Client: Which surface of the target does this binder cover?

Consultant: A largely helical face of queuine tRNA-ribosyltransferase from Bacillota, with both hydrophobic and charged side chains. The binder, an 88-residue miniprotein, meets it mainly through its first and fourth helices. All structures and binding changes here are computed predictions, with nothing measured.

Client: The target sequence is: MPKNKIRYLMGVGTPGNILEGVKRGIDLFDCVMPSRNARHGHLFTKRGIININNVKYEKDDYPIDTGCGCSTCQRHSKAYIRHLLKSGEMLGMRLCVTHNLYFYNMLTADIRDSLDNGTFEQFYCRNVDLLDTRI

The starting binder is: GAFLEMLVKVVLFQKKYGNDPTFEQMYDFVRDLAARLRKKYPDDFPGKADKEPEISEASLRIVYEIWKQDENGEAPGLLAMFIEDVLN

Structure prediction before any mutation:
């Protein structure tokens, strides 16, 4: 699954393009996206924003967001990610960025769908307060 | 709030230009949107309403190149995350 997520950065379909996408994905993380939310452990979920550094996640064996398709949520618990961030490990930041980017991509796709099918007002009303809720 | 409006504006930029904006169009979009959102939502960006947004052209060029090659509609989230960092 990490190969498939890196592939979306390149829009690829051939073996050579997939390898180039992996290289650019590594460069992208190191060069483009020191996301302040992800760096500080502020992670978006369907129920609002969490701070993964909070002590309540120290032994939490669930992913950031249950049902999320991102590679972070498929492979790693909140407790593991919190440990990596507390230890200053760059991997912790990379896992958080991967999750938040996936969330933004899903949300922009939902926005686009709602504009295309005329349901944007219902979508906006349902989501405007929820997305800013801190839990 | 500011983040949902930012995401909506990114989607509208995508619908207007597809994969074919110029770099200057994307740069101006980011600068202008960040400035407007800071002024419209000053409580979300304390002390920043009157500041010129600071944009790394090198970093935005990478986002731009990914945008031009995007086949699956996944670059909009990347641009949104870049703008979030510019805003804050």
């Amino acid at each position: 699954m990490p190969k498939n997520k890196i592939r979306y950065l390149m829009g690829v379909g051939t073996p050579g393009n997939i390898l180039e996408g992996v290289k650019r994905g590594i460069d992208l993380f190191d060069c483009v996206m020191p996301s302040r939310n992800a760096r500080h452990g502020h992670l978006f979920t369907k129920r609002g924003i969490i701070n993964i550094n909070n002590v309540k996640y120290e032994k939490d064996d669930y992913p950031i967001d249950t049902g999320c398709g991102c590679s972070t949520c498929q492979r790693h618990s909140k407790a593991y990610i919190r440990h990596l961030l507390k230890s200053g490990e760059m991997l912790g930041m990379r896992l958080c960025v991967t999750h938040n980017l996936y969330f933004y991509n899903m949300l922009t796709a939902d926005i686009r769908d709602s504009l295309d099918n005329g349901t944007f007002e219902q979508f906006y009303c349902r989501n405007v307060d929820l997305l800013d809720t801190r839990i | 709030g500011a983040f949902l409006e930012m995401l909506v504006k990114v989607v509208l930029f995508q619908k207007k230009y597809g994969n074919d904006p110029t770099f200057e169009q994307m740069y101006d979009f980011v600068r202008d949107l960040a400035a407007r959102l800071r002024k419209k939502y000053p409580d979300d960006f304390p002390g920043k309403a009157d500041k010129e947004p600071e944009i790394s052209e090198a970093s935005l060029r990478i986002v731009y190149e990914i945008w031009k090659q995007d086949e699956n509609g996944e670059a909009p989230g990347l641009l949104a995350m870049f703008i979030e960092d510019v805003l804050n």

Could you give me your verdict on L7E, I62V and E74Q together: a help, a hindrance, or neither?

Consultant: A large predicted hindrance, with no reliable pose. Binder L7 originally rests against target L107, T108 and I111, I62 against target V32, and E74 makes a backbone hydrogen bond to target N105. Burying a charge at position 7 is a plausible cause, but three mutations share the blame.

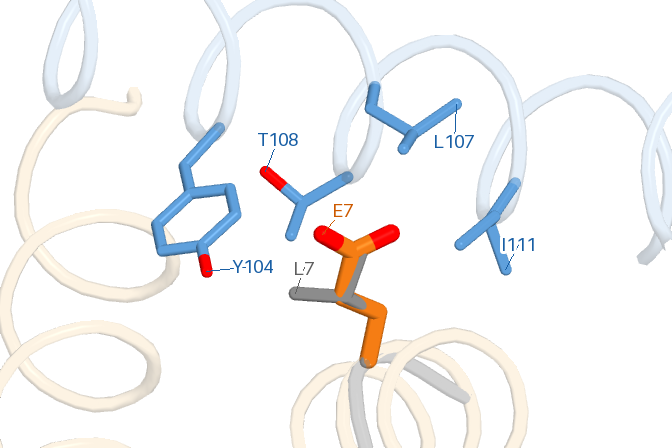
L7E laid onto the earlier pose beside target Y104, L107, T108 and I111, with the old side chain gray, the new one orange and target residues blue. Dashes in these pictures mark polar contacts in a single prediction; the discussion ignores those that don't recur across predictions.

Client: Does the binder do better with E74D, M81P and D85N?

Consultant: No, it is predicted to bind worse, and the pose shifts. Binder M81 spans target M33, S35, N100, L101 and Y104, whereas proline reaches only Y104 and may distort the helix. N85 still bonds to the backbone of target R36, but binder positions 74 and 77 lose their hydrogen bonds to target N105.

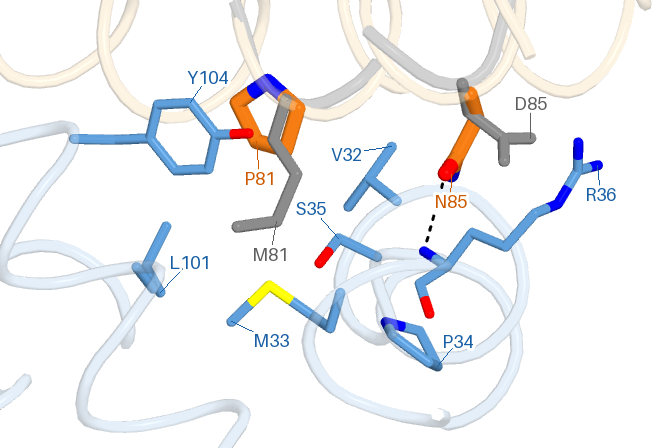
M81P and D85N near target M33, S35, R36, L101 and Y104.

Client: Assuming L4E were built, would it beat the best design so far?

Consultant: Probably not; it would fall far short, and no dependable pose emerges. Binder L4 lies against target Y124 and V128. Glutamate likely pays heavily for shedding water on that hydrophobic patch.

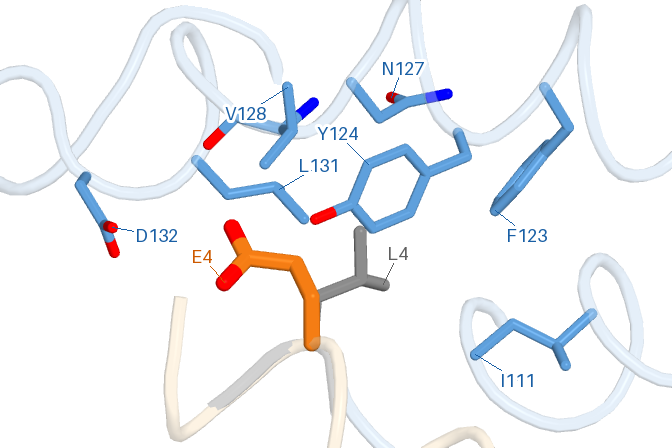
L4E overlaid on the earlier pose near target I111, Y124 and V128.

Client: Suppose E74N were introduced. What would happen to binding?

Consultant: Probably little change, so it isn't kept. Asparagine rests against target N105 in place of the backbone hydrogen bond, suggesting that glutamate is not essential here.

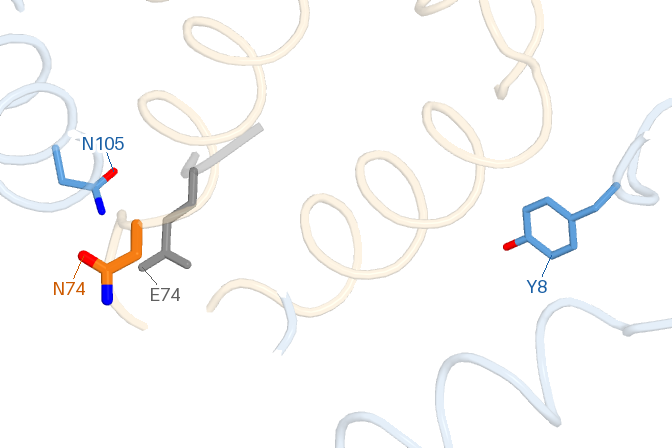
E74N with target Y8 and N105.

Client: Does a variant with A2V, V8T and S59D bind more tightly?

Consultant: Yes, by prediction, and it becomes the best design so far. Binder V2 now grazes target D132, T8 keeps valine's contacts with target I111 and F120, and D59 brushes target M33 as well as V32. Binder L4 gains target I111 and N127, while L7 loses I111. No single mutation can take the credit.

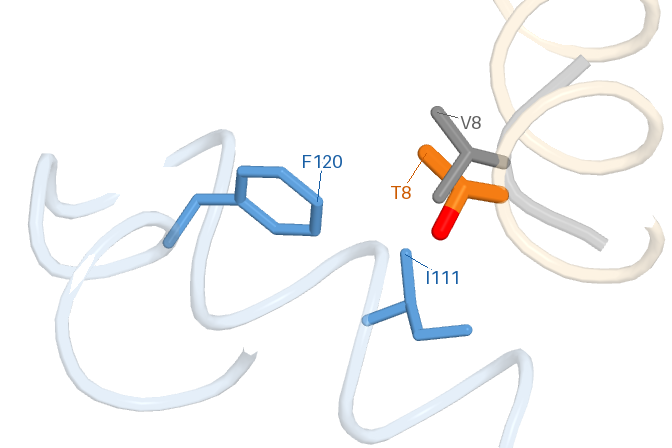
V8T beside target I111 and F120.

Client: On that new base, are L7I, L12F and E84L a help, a hindrance, or neither?

Consultant: A large hindrance in the prediction. Binder position 7 trades target Y104 for I111, and F12 leans more firmly on target L115. Leucine at 84 reaches target F44 but cannot make glutamate's hydrogen bonds to target N37 and Y104, which may outweigh the added packing.

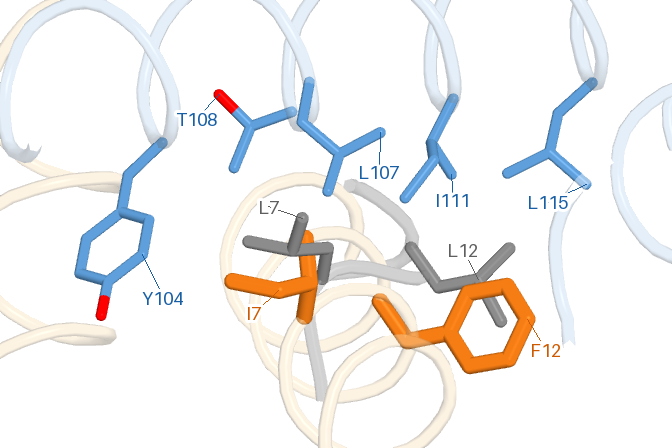
L7I and L12F with target Y104, L107, T108, I111 and L115.

Client: Does the binder bind better with L4V?

Consultant: No, the predicted binding is far worse. The shorter valine keeps target Y124, N127 and V128 but no longer reaches I111. That contact may matter in this particular design, though it is a small difference for so large a drop.

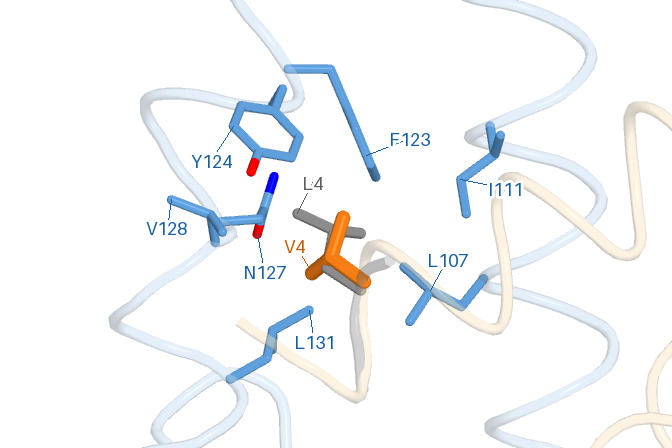
L4V among target I111, Y124, N127 and V128.

Client: Would a variant carrying E74T, L78I and A80R beat the best design so far?

Consultant: Probably not; it would fall well short, without a trustworthy pose. Beforehand, binder E74 skims target L101 and N105, L78 contacts target L28, and A80 sits against target Y104. Arginine may be too bulky for alanine's place, but that is not tested alone.

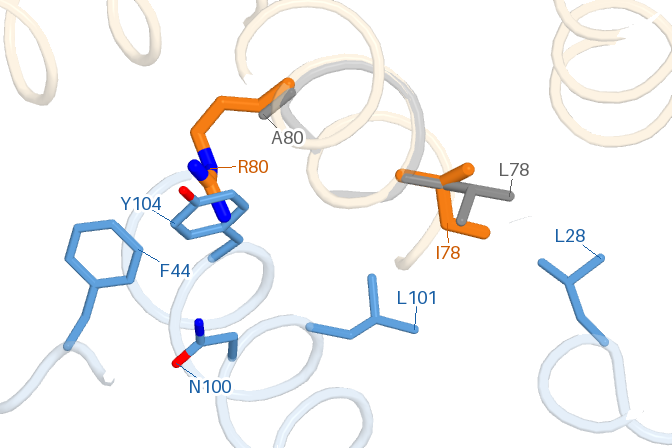
L78I and A80R placed on the earlier pose near target L28, F44 and Y104.

Client: Suppose K15R, G77L and E84Y went in. What then?

Consultant: Binding would probably weaken sharply, and the pose becomes uncertain. All three positions make polar contacts: binder K15 a salt bridge with target D116, G77 a backbone hydrogen bond to target N105, and E84 hydrogen bonds to target N37 and Y104. Leucine could crowd glycine's close approach, and tyrosine may not fit glutamate's site.

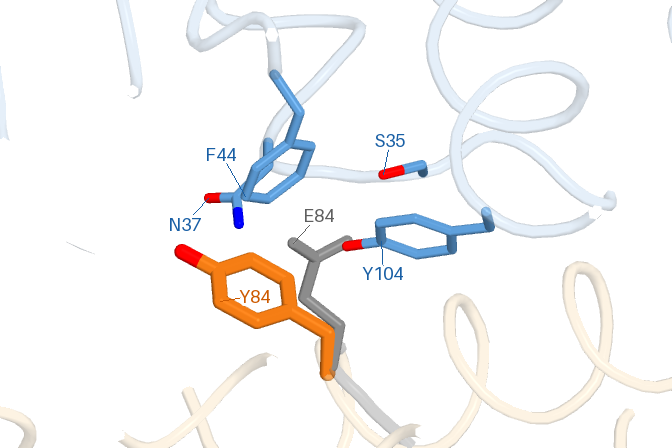
E84Y overlaid on the earlier pose with target S35, N37, F44 and Y104.

Client: Does the D85S variant bind more tightly?

Consultant: No, predicted binding is essentially unchanged, and D85 stays. Serine gives up contact with target S35 and the hydrogen bond to the R36 backbone, touching target P34 instead. Binder E84 gains a bond to the backbone of target N37, which may compensate.

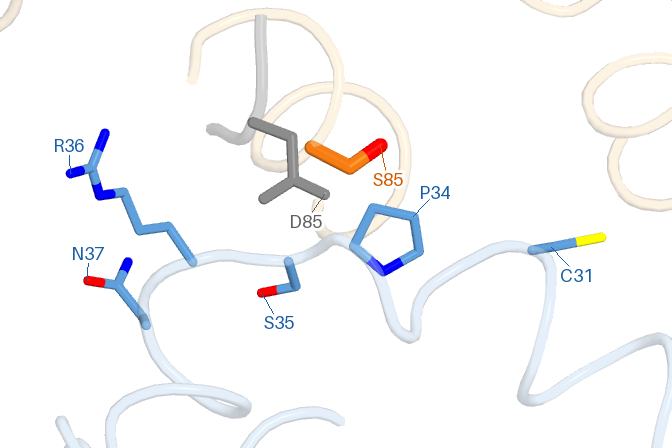
D85S near target P34, S35, R36 and N37.

Client: What is your verdict on V11F, E74T and D85H?

Consultant: A large predicted hindrance, leaving no credible pose. Binder V11 nestles among target T108, I111 and R112, where a phenyl ring may not fit. The other mutations alter positions beside target N105 and R36, so the cause remains open.

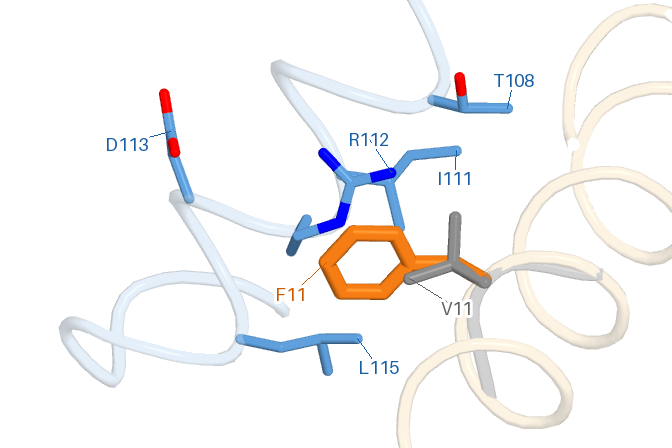
V11F placed on the earlier pose against target T108, I111 and R112.

Client: Is binding better with M6L, R61F and E65M?

Consultant: No, it is predicted to be far worse. Binder position 6 has no consistent target contact either way. F61 swaps a light touch on target L19 for packing against target I6, and M65 adds target V22 to L19. These added hydrophobic contacts don't explain the loss.

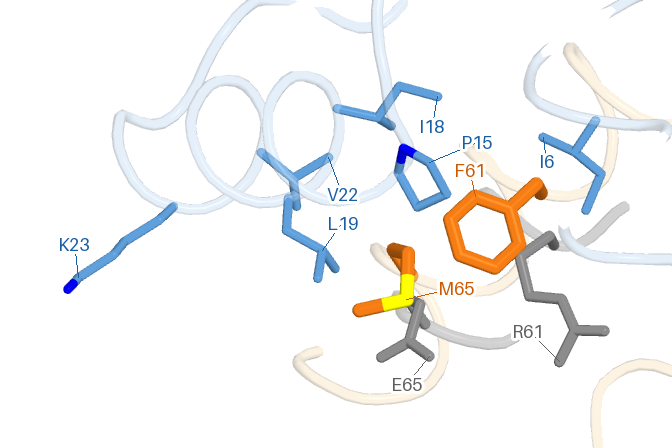
E65M and R61F near target I6, L19 and V22.

Client: If L12F, V63I and Q69T were built in, would that beat the best design so far?

Consultant: Probably not; it would trail by a long way. Binder F12 again presses on target L115, position 63 stays clear of the target, and T69 loses a faint contact with target K23. Both variants containing L12F fare badly, but neither isolates it, and the contacts offer little explanation.

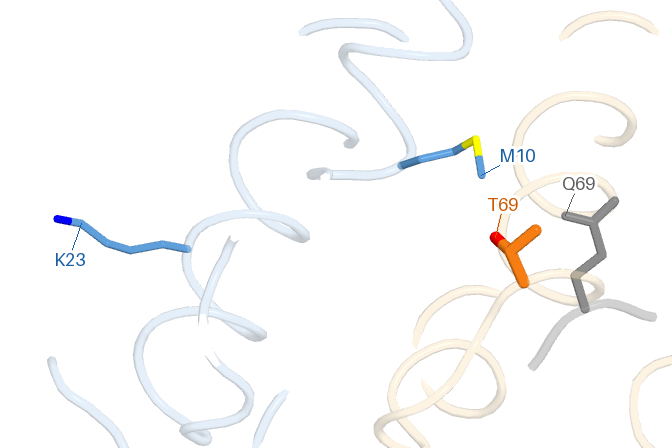
Q69T with target M10 and K23.

Client: What would happen with E84D?

Consultant: Binding would probably weaken. Aspartate keeps the hydrogen bonds to target N37 and Y104 but loses the packing against N37, and binder K48 ends up near the like charge of target R36. Glutamate's extra length seems to matter as well as its acid group.

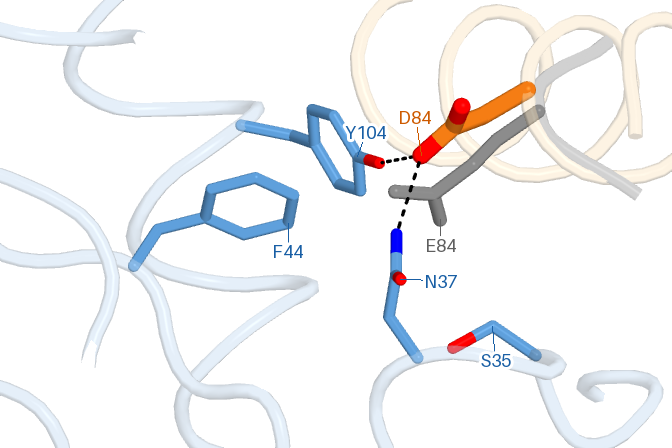
E84D beside target S35, N37, F44 and Y104.

Client: Does the F3L variant bind more tightly?

Consultant: Yes, in the prediction it does, making it the best design so far. Binder F3 contacts target F44, F103, Y104 and L107. Leucine keeps F44 and Y104, adds L131, and makes a backbone hydrogen bond to target D132. The smaller side chain may let this end of the helix settle closer.

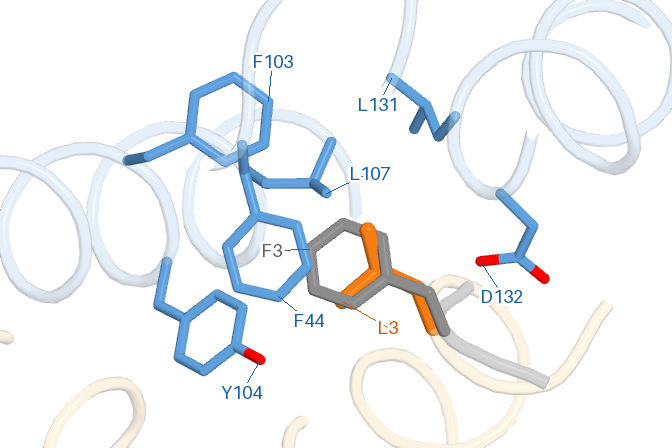
F3L among target F44, F103, Y104, L107, L131 and D132.

Client: With that carried forward, are I62N, E74K and L78A a help, a hindrance, or neither?

Consultant: Neither, really, by prediction, so they are dropped. Binder position 62 moves from target I18 to V32, position 78 from target V32 to F29, and K74 only grazes target N105, losing the hydrogen bond. These contacts appear able to rearrange at little net cost.

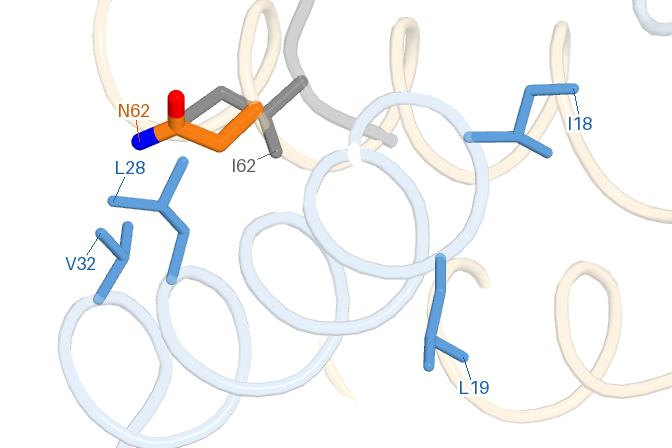
I62N near target I18, L19, L28 and V32.

Client: Does the binder do better with V2G, V11Q and E74S?

Consultant: No, far worse is the prediction, with no reliable pose. Beforehand, binder V2 and E74 make backbone hydrogen bonds to target D132 and N105. Glycine may loosen the start of the helix, while glutamine puts a longer, polar group into V11's site against target T108, I111 and R112. Their effects can't be separated.

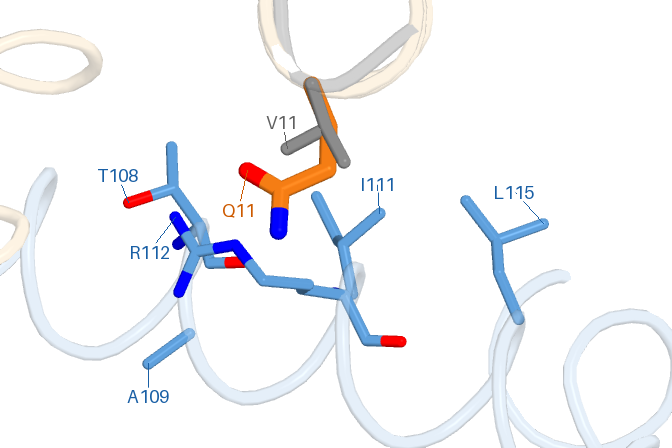
V11Q overlaid on the earlier pose with target T108, I111 and R112.

Client: Assuming L4V, D44E and I66Q were combined, would they beat the best design so far?

Consultant: Most likely, yes, and all three are kept. Binder position 44, previously without a lasting target contact, forms a salt bridge with target R134. Q66 rests on target L28 as isoleucine does, the pose shifts, and binder L78 gains target L101. V4 loses target L107 and I111 while keeping Y124, N127 and V128. Since L4V alone is strongly unfavorable in an earlier design, its effect seems to depend on its surroundings, which now include L3.

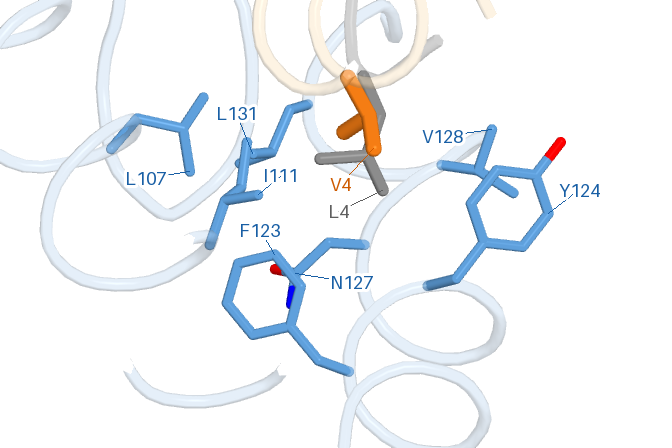
L4V with target L107, I111, Y124, N127 and V128.

Client: Which design is best overall?

Consultant: The one from that step, carrying A2V, F3L, L4V, V8T, D44E, S59D and I66Q. It is predicted to bind far better than the start, with a confidently modelled interface.

Its sequence is: GVLVEMLTKVVLFQKKYGNDPTFEQMYDFVRDLAARLRKKYPDEFPGKADKEPEISEADLRIVYEQWKQDENGEAPGLLAMFIEDVLN

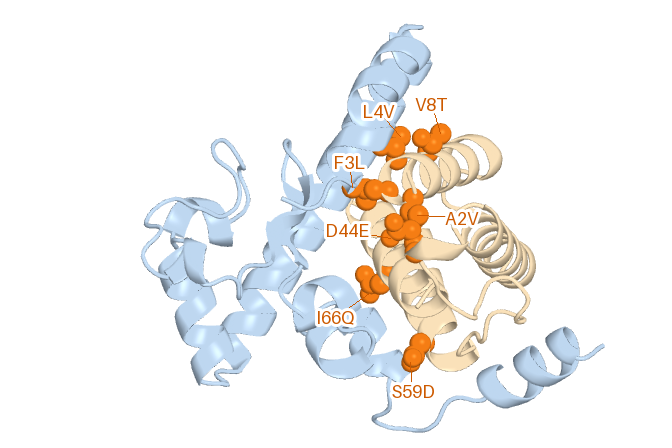
The whole final complex, with the target pale blue, the binder pale orange and side chains that differ from the start as orange spheres.

Client: So what does this target want from a binder?

Consultant: On the binder's first helix, the predictions favor modestly sized, mostly hydrophobic side chains. Leucine beats phenylalanine at 3, against target F44, Y104 and L131. Position 4 takes leucine or, in the right setting, valine against target Y124 and V128. L7, T8 and V11 cover the patch around target T108, I111 and F120. At the edges, binder Q14 hydrogen-bonds to target R112, K15 pairs with target D116, and loop residue E44 with target R134.

On the fourth helix, they favor keeping small G77 and A80 near target N105 and Y104, long M81 against target L101 and Y104, and glutamate at 84 for target N37 and Y104. Binder positions 74 and 85 tolerate some polar replacements.

The clearest things to avoid are a negative charge at 4 and shortening E84. Charge at 7, proline at 81 and bulk at 11, 12, 77 or 80 also look unfavorable, though that evidence comes only from combined mutations. Extra hydrophobic contact alone is no guarantee of better predicted binding.